A phenylalanine on one of the target's loops offers binders a flat, oily ring, close to a set of strands carrying mostly hydrophobic side chains. The target is a glycoside hydrolase family 2 domain-containing protein from Cryptobacteroides, possibly just one domain of it, and the binder is an antibody Fv.

Target sequence: MWYDAVYQPGEIKVVAYGEDGRPAAEKTVRTAGRPHHIELVPSYVEKTSPGGLPLLDADGKDLLYVTVKVMDKDGNLCPADSREMVFSVSGAASYRASANGDPTCLYIFHKPVMPAFNGMLTVIVCSGDAPGKATLTVRAKGLRPASLDIEVR

Starting Fv: VH: EVQLLESGGGLVQPGGSLRLSCAASGFRYGFFSQAWVRQAPGKGLEWVSRIFVPLGIAHYADSVKGRFTISRDNSKNTLYLQMNSLRAEDTAVYYCAGIRFRRALENYLQIGYLFDHWGQGTLVTVSS VL: DIQMTQSPSSLSASVGDRVTITCRASQSISDGLAWYQQKPGKAPKLLIYKASTLETGVPSRFSGSGSGTEFSLTISGLQPDDFATYYCQQEESVSVTFGQGTKVEIK

This is the structural model for those sequences.
Amino acid sequence: MWYDAVYQPGEIKVVAYGEDGRPAAEKTVRTAGRPHHIELVPSYVEKTSPGGLPLLDADGKDLLYVTVKVMDKDGNLCPADSREMVFSVSGAASYRASANGDPTCLYIFHKPVMPAFNGMLTVIVCSGDAPGKATLTVRAKGLRPASLDIEVR
Amino acid sequence: EVQLLESGGGLVQPGGSLRLSCAASGFRYGFFSQAWVRQAPGKGLEWVSRIFVPLGIAHYADSVKGRFTISRDNSKNTLYLQMNSLRAEDTAVYYCAGIRFRRALENYLQIGYLFDHWGQGTLVTVSS
Amino acid sequence: DIQMTQSPSSLSASVGDRVTITCRASQSISDGLAWYQQKPGKAPKLLIYKASTLETGVPSRFSGSGSGTEFSLTISGLQPDDFATYYCQQEESVSVTFGQGTKVEIK
């Protein structure tokens, strides 16, 4: 059995051929382009403000989990990207931790720096004790910073 | 307190399929990792699969790769194990287990994964 | 995968006895070892993690030691509640393995 790979922009088609030279199997895989931007996706959002923002209680204990994704210009995840991300939170909330799901990762969760793993990581934001607006900002070399607004009540 | 409750066990023929569920109650989100661990009758514990909960990154024991799929519905706070192409050696009590995010942070996650929460288990019997 | 070998596979003991269970890893796992207690029909319960750190609520008669490839669990002054099966567990980056278990029975 031998294989042939046909590249088209945005995809790869792999065709396995039998001994008779006819196609026996086929698989298409979308290829990621170059890393282009950071996408921030709140996870497990139970509460939203009237304006549609993630909403936390001002009890100093409430948490927001945000998935950070490295995306190409077409909106596909860049699964090979492992670049270092730097986090900051301003306003009525604070950085709590980040994790990337890599059991071998040596980065300290409490520091606001974590590399992506397979193009992704999670960052955890903790509410403060007073109501107000908060903004999570994520930066990485070579990418435009991304921000997510959060309301604390 | 967090409680884990498994369901979906039962009797199934070899080659069949079964889906296990593990509902978590007591808070909306808080596991760093969850896992399935099985125990055949009269035997020891065998890890089956785990998931890094925030990102859905899954890993499998070699004995189940390609046949079992771990997944999680975050809106229902429920862990699943889809078991296909079942074999007699898959007969076991299946436990849902996990580690809370706060607990993992306190213990420098770099020491590996430990399981500080366990469900009561659900029995899967694969027999003709 | 890292193989975990427990010794003995079973033992008989009396209330008040001191018992020691050993666990050997096929390669170094530093201090990345946990111990679990399991009673019949029940789920396992975490006792010790990071080789020697007691889980909250675990009696001080339980202690763990070791690093690298050799580890032990000691129960000093065995109580009726301690008759159970004990498992060690290691974790590498993506894999988990348990020892085969040690059953502690009433003499």

All structures and outcomes here are computed, not measured. HC and LC mark the antibody's heavy and light chains, each numbered sequentially; unmarked residues belong to the target. Each design is compared with the parent, the best design so far.

## Design 1

HC Y29 grazes Y65, HC L55 in CDR-H2 packs against N100, M120 and L121, and HC L105 in CDR-H3 lies on A97 and F109. What follows from HC Y29→W, L55→I and L105→K?

Prediction: The effect is negative, with no reliable pose. Lysine may put a charge in a nonpolar spot, though any of the substitutions could be responsible.

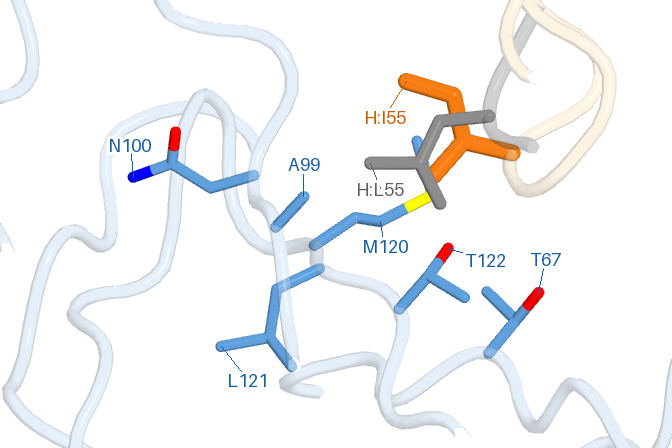
HC L55→I near N100, M120 and L121, with the old side chain gray, the new one orange and target residues blue. These views use one predicted model apiece and draw its polar contacts as dashes; the discussion ignores those that don't recur across predictions.

## Design 2

HC F52, also in CDR-H2, rests on A99, N100 and G101. How do HC Y29→I, F52→E and L55→G fare?

Prediction: They are computed to be unfavorable, and placement is uncertain. Trading a ring for a charge while removing leucine's side chain probably strips away packing.

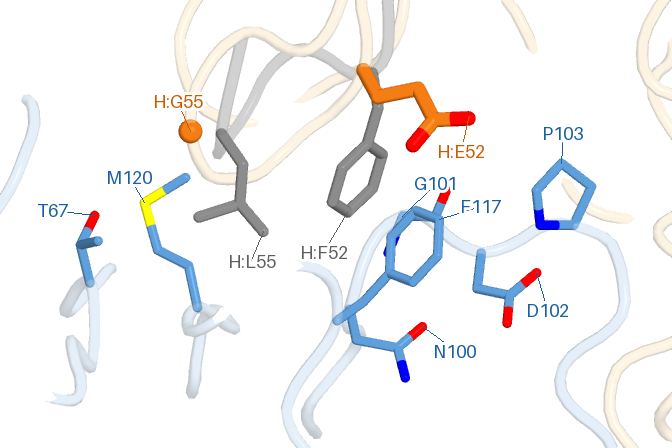
HC L55→G and F52→E laid onto the parent's pose, near N100, G101 and M120.

## Design 3

HC R28 in CDR-H1 forms salt bridges with E46 and D62, while LC S93 has no lasting contact. What about HC R28→Y and L55→H with LC S93→L?

Prediction: The combination is unfavorable and yields no trustworthy pose. Tyrosine cannot form those salt bridges, and histidine may be too polar beside M120.

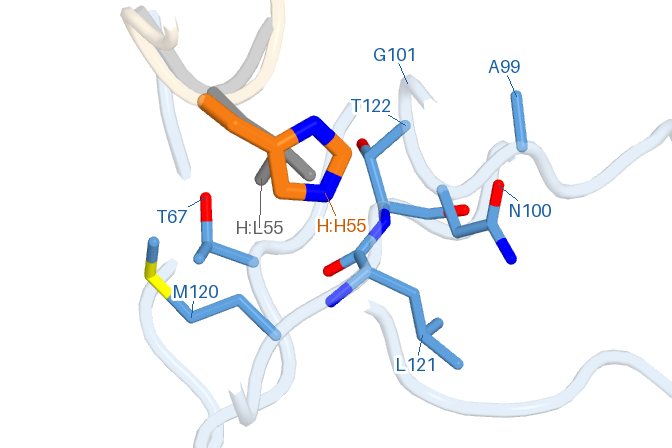
HC L55→H laid onto the parent's pose, near N100, M120 and L121.

## Design 4

HC R102 hydrogen-bonds to the K61 backbone, near the like-charged R96. HC R50 skims P103, and HC L109 skims F109. What do HC R50→Q, R102→Y and L109→M do?

Prediction: The effect is about neutral, so the parent stays. HC Y102 packs against R96, HC M109 meets L106 and I108, and HC Q50 makes no steady contact. Added packing and reduced repulsion may offset the lost hydrogen bond.

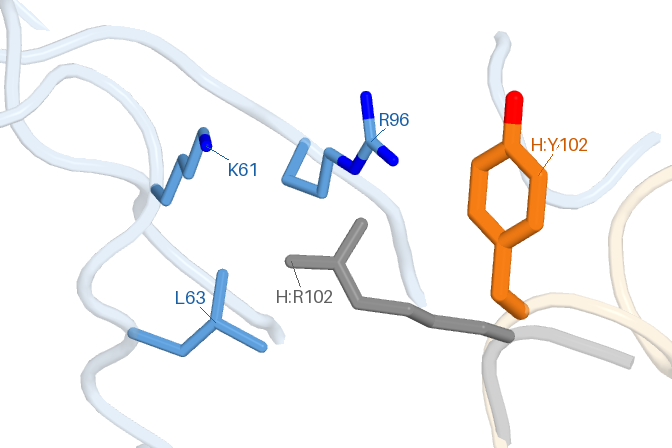
HC R102→Y near K61, L63 and R96.

## Design 5

HC Y29 and R50 touch the target only lightly, and LC S93 not steadily. What comes of HC Y29→W and R50→P with LC S93→G?

Prediction: The effect is negative, and the pose is unresolved. The old contacts explain little, although proline could distort the base of CDR-H2.

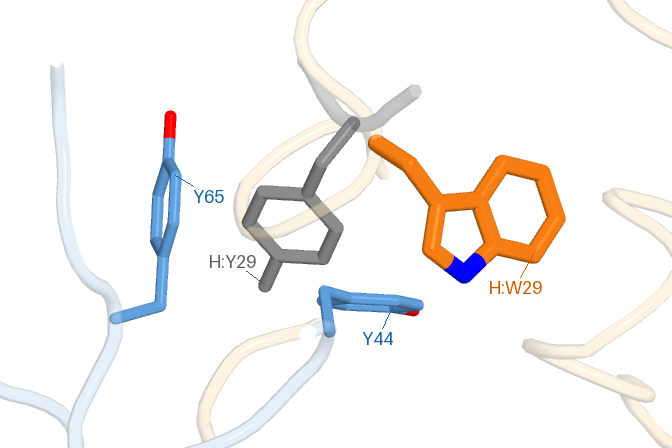
HC Y29→W laid onto the parent's pose, near Y44 and Y65.

## Design 6

HC Y29 in CDR-H1 just brushes Y65. What does HC Y29→H do alone?

Prediction: The effect is positive, and this design becomes the parent. HC H29 now packs against Y65, suggesting that a compact, polar ring fits better here.

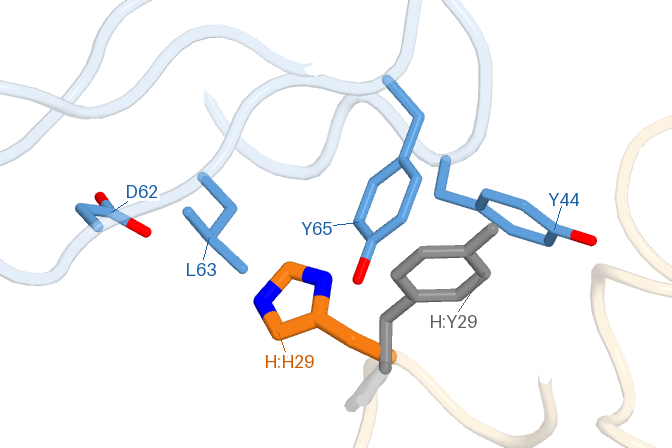
HC Y29→H near D62, L63 and Y65.

## Design 7

HC I111 in CDR-H3 leans on P103. How does HC I111→P compare?

Prediction: It makes little difference and is not kept. HC P111 lies against F109, while HC Q110 loses its contact there, so the loop seems to trade one contact for another.

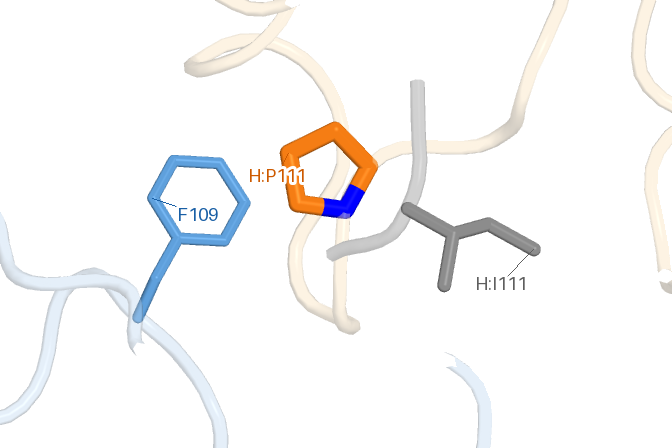
HC I111→P near F109, with the parent laid onto the new pose.

## Design 8

HC F32 in CDR-H1 packs against F109, which HC L109 grazes, and HC F52 covers A99 through G101. What happens with HC F32→P, F52→L and L109→R?

Prediction: The effect is strongly negative, with no dependable pose. Losing both aromatic rings plausibly leaves this surface poorly covered.

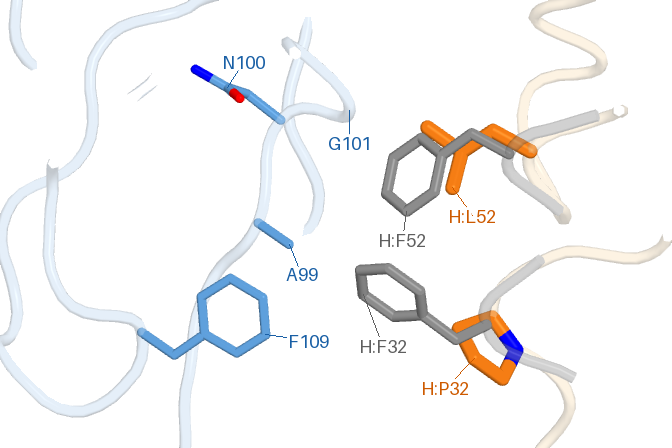
HC F52→L and F32→P laid onto the parent's pose, near A99, G101 and F109.

## Design 9

HC H29 sits on Y65 and HC F32 on F109, while HC R50 now lacks a steady partner. What of HC H29→L, F32→I and R50→T?

Prediction: These substitutions are computed to be very unfavorable, leaving placement in doubt. Branched aliphatic side chains may match the target's rings less well than the flat ones they replace.

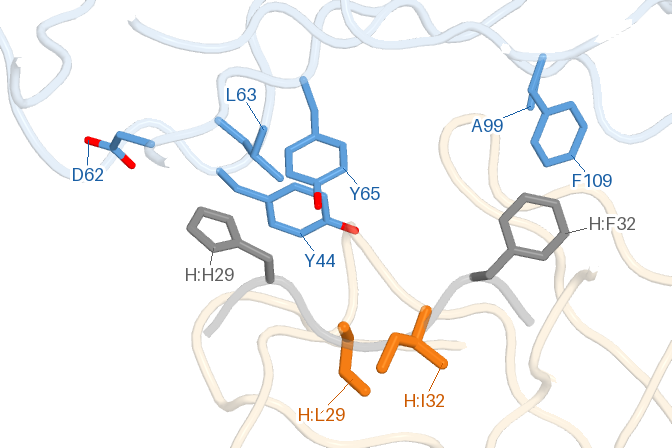
HC H29→L and F32→I laid onto the parent's pose, near Y65 and F109.

## Design 10

HC F52 and L55 both touch N100, whereas LC S95 has no regular contact. Where do HC F52→Y and L55→S with LC S95→G lead?

Prediction: A large negative effect results, without a credible pose. Both HC substitutions bring hydroxyls into a packed patch, where burying them may be costly.

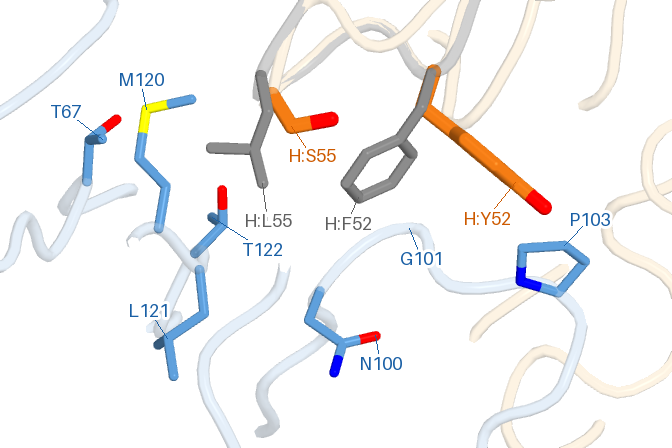
HC F52→Y and L55→S laid onto the parent's pose, near N100, G101 and M120.

## Design 11

HC R28 pairs with E46, HC F32 meets F109, and HC L55 lies against N100, M120 and L121. How do HC R28→Y, F32→I and L55→M compare?

Prediction: They are markedly unfavorable, and no pose is convincing. Methionine stays hydrophobic, but the lost charge, lost ring or altered shape could each matter.

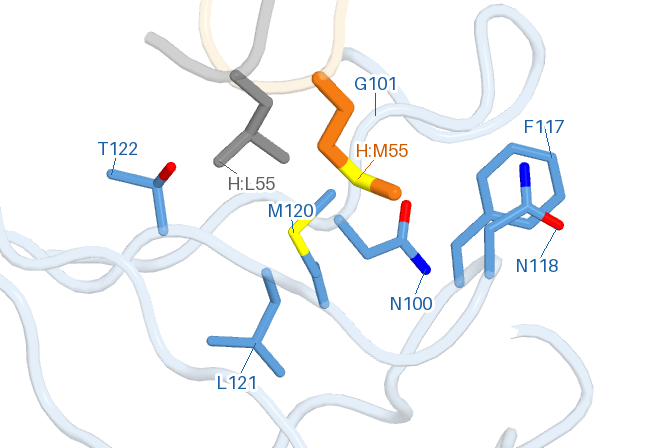
HC L55→M near N100, M120 and L121.

## Design 12

HC I57 packs against F117, and HC F101 against Y65 and I124. HC N107 has no stable contact. What do HC I57→N, F101→L and N107→D bring?

Prediction: The design is computed to be favorable, and all three substitutions carry forward. HC L101 keeps both partners, HC N57 only brushes N100 and F117, and HC D107 has no steady partner.

Elsewhere, HC H29 gains a hydrogen bond to D62, HC F52 reaches T122, and HC L55 reaches T67. The antibody may be seated more closely, though no single substitution can be credited.

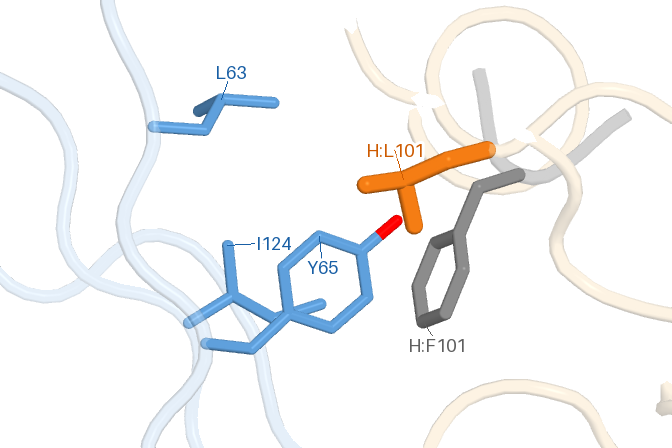
HC F101→L near L63, Y65 and I124.

## Design 13

HC Y113 in CDR-H3 makes no consistent contact with the target. What is the effect of HC Y113→G?

Prediction: It is sharply negative, and the pose becomes unreliable. Contacts do not explain this; the tyrosine may support the loop's shape, which flexible glycine would loosen.

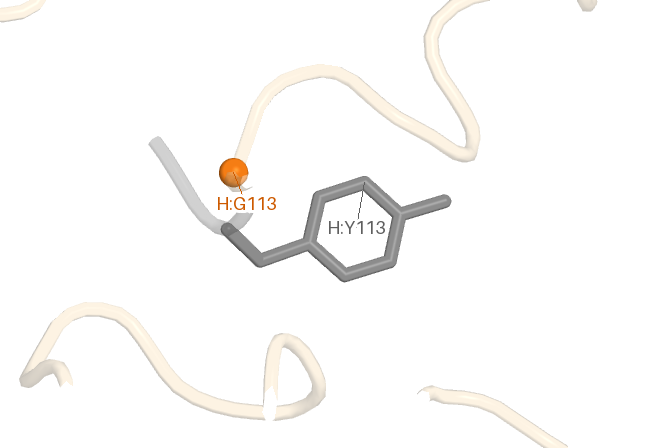
HC Y113→G laid onto the parent's pose, with no target residue close enough to draw.

## Design 14

LC V94 in CDR-L3 rests on P103, while HC G112 and LC E92 have no steady contacts. What follows from HC G112→N with LC E92→K and V94→L?

Prediction: The effect is positive, giving a new parent. HC N112 packs against G101 and hydrogen-bonds to the D102 backbone. LC L94 spans P103 and F117, and LC K92 skims P103, T104 and L106.

HC Y113 also gains a hydrogen bond to the G101 backbone, while HC R28 loses a salt bridge to D57. Together, the substitutions probably grip this target loop more fully.

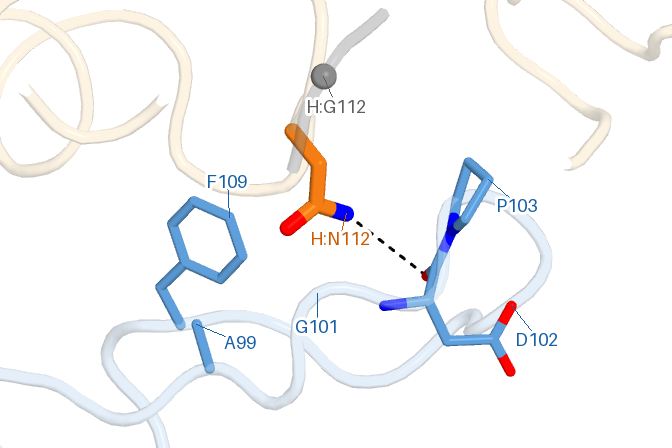
HC G112→N near G101, D102 and P103, with the parent laid onto the new pose.

## Design 15

HC H29 now engages D62, L63 and Y65, and HC L55 touches T67 and M120 through T122. HC L105 packs against A97 and I124, and its backbone bonds to H110. What about HC H29→L, L55→T and L105→E?

Prediction: The outcome is highly unfavorable, with no secure pose. Leucine cannot keep the hydrogen bond to D62, and threonine and glutamate likely suit these hydrophobic patches poorly.

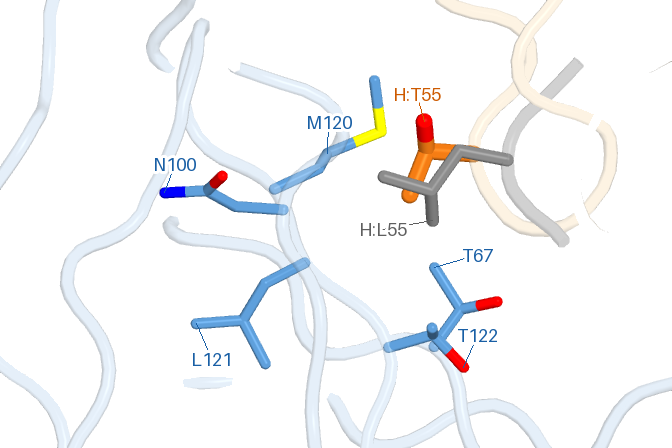
HC L55→T near T67, M120, L121 and T122.

## What this target wants

Design 14 is the best overall, predicted to be far more favorable than the start, with a confident interface. It carries HC Y29→H, I57→N, F101→L, N107→D and G112→N, plus LC E92→K and V94→L.

Final Fv: VH: EVQLLESGGGLVQPGGSLRLSCAASGFRHGFFSQAWVRQAPGKGLEWVSRIFVPLGNAHYADSVKGRFTISRDNSKNTLYLQMNSLRAEDTAVYYCAGIRLRRALEDYLQINYLFDHWGQGTLVTVSS VL: DIQMTQSPSSLSASVGDRVTITCRASQSISDGLAWYQQKPGKAPKLLIYKASTLETGVPSRFSGSGSGTEFSLTISGLQPDDFATYYCQQEKSLSVTFGQGTKVEIK

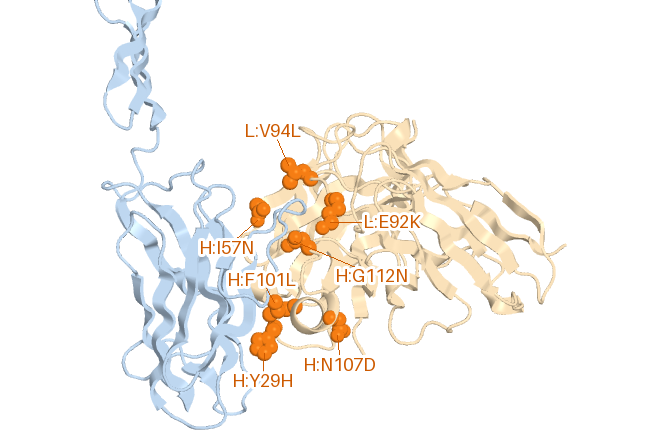
The final complex, with the target pale blue, the binder pale orange and side chains that differ from the start as orange spheres.

The predictions favor a hydrophobic center: phenylalanines at HC 32 and 52 over F109 and A99 through G101, and leucines at HC 55 beside M120, HC 101 on Y65, HC 105 on A97 and I124, and LC 94 on P103 and F117.

Around it, they favor matched polar partners: HC R28 for E46 and D62, HC H29 for D62 and Y65, HC E106 for R96, and HC N112 and Y113 for the backbone of G101 and D102. Only the substitutions to HC H29 and away from HC Y113 isolate a gain or loss; the other preferences are inferred from contacts and combined substitutions.

The predictions argue against charges or small polar side chains in the center, against removing its rings or replacing HC L55 even conservatively, and against glycine at HC 113.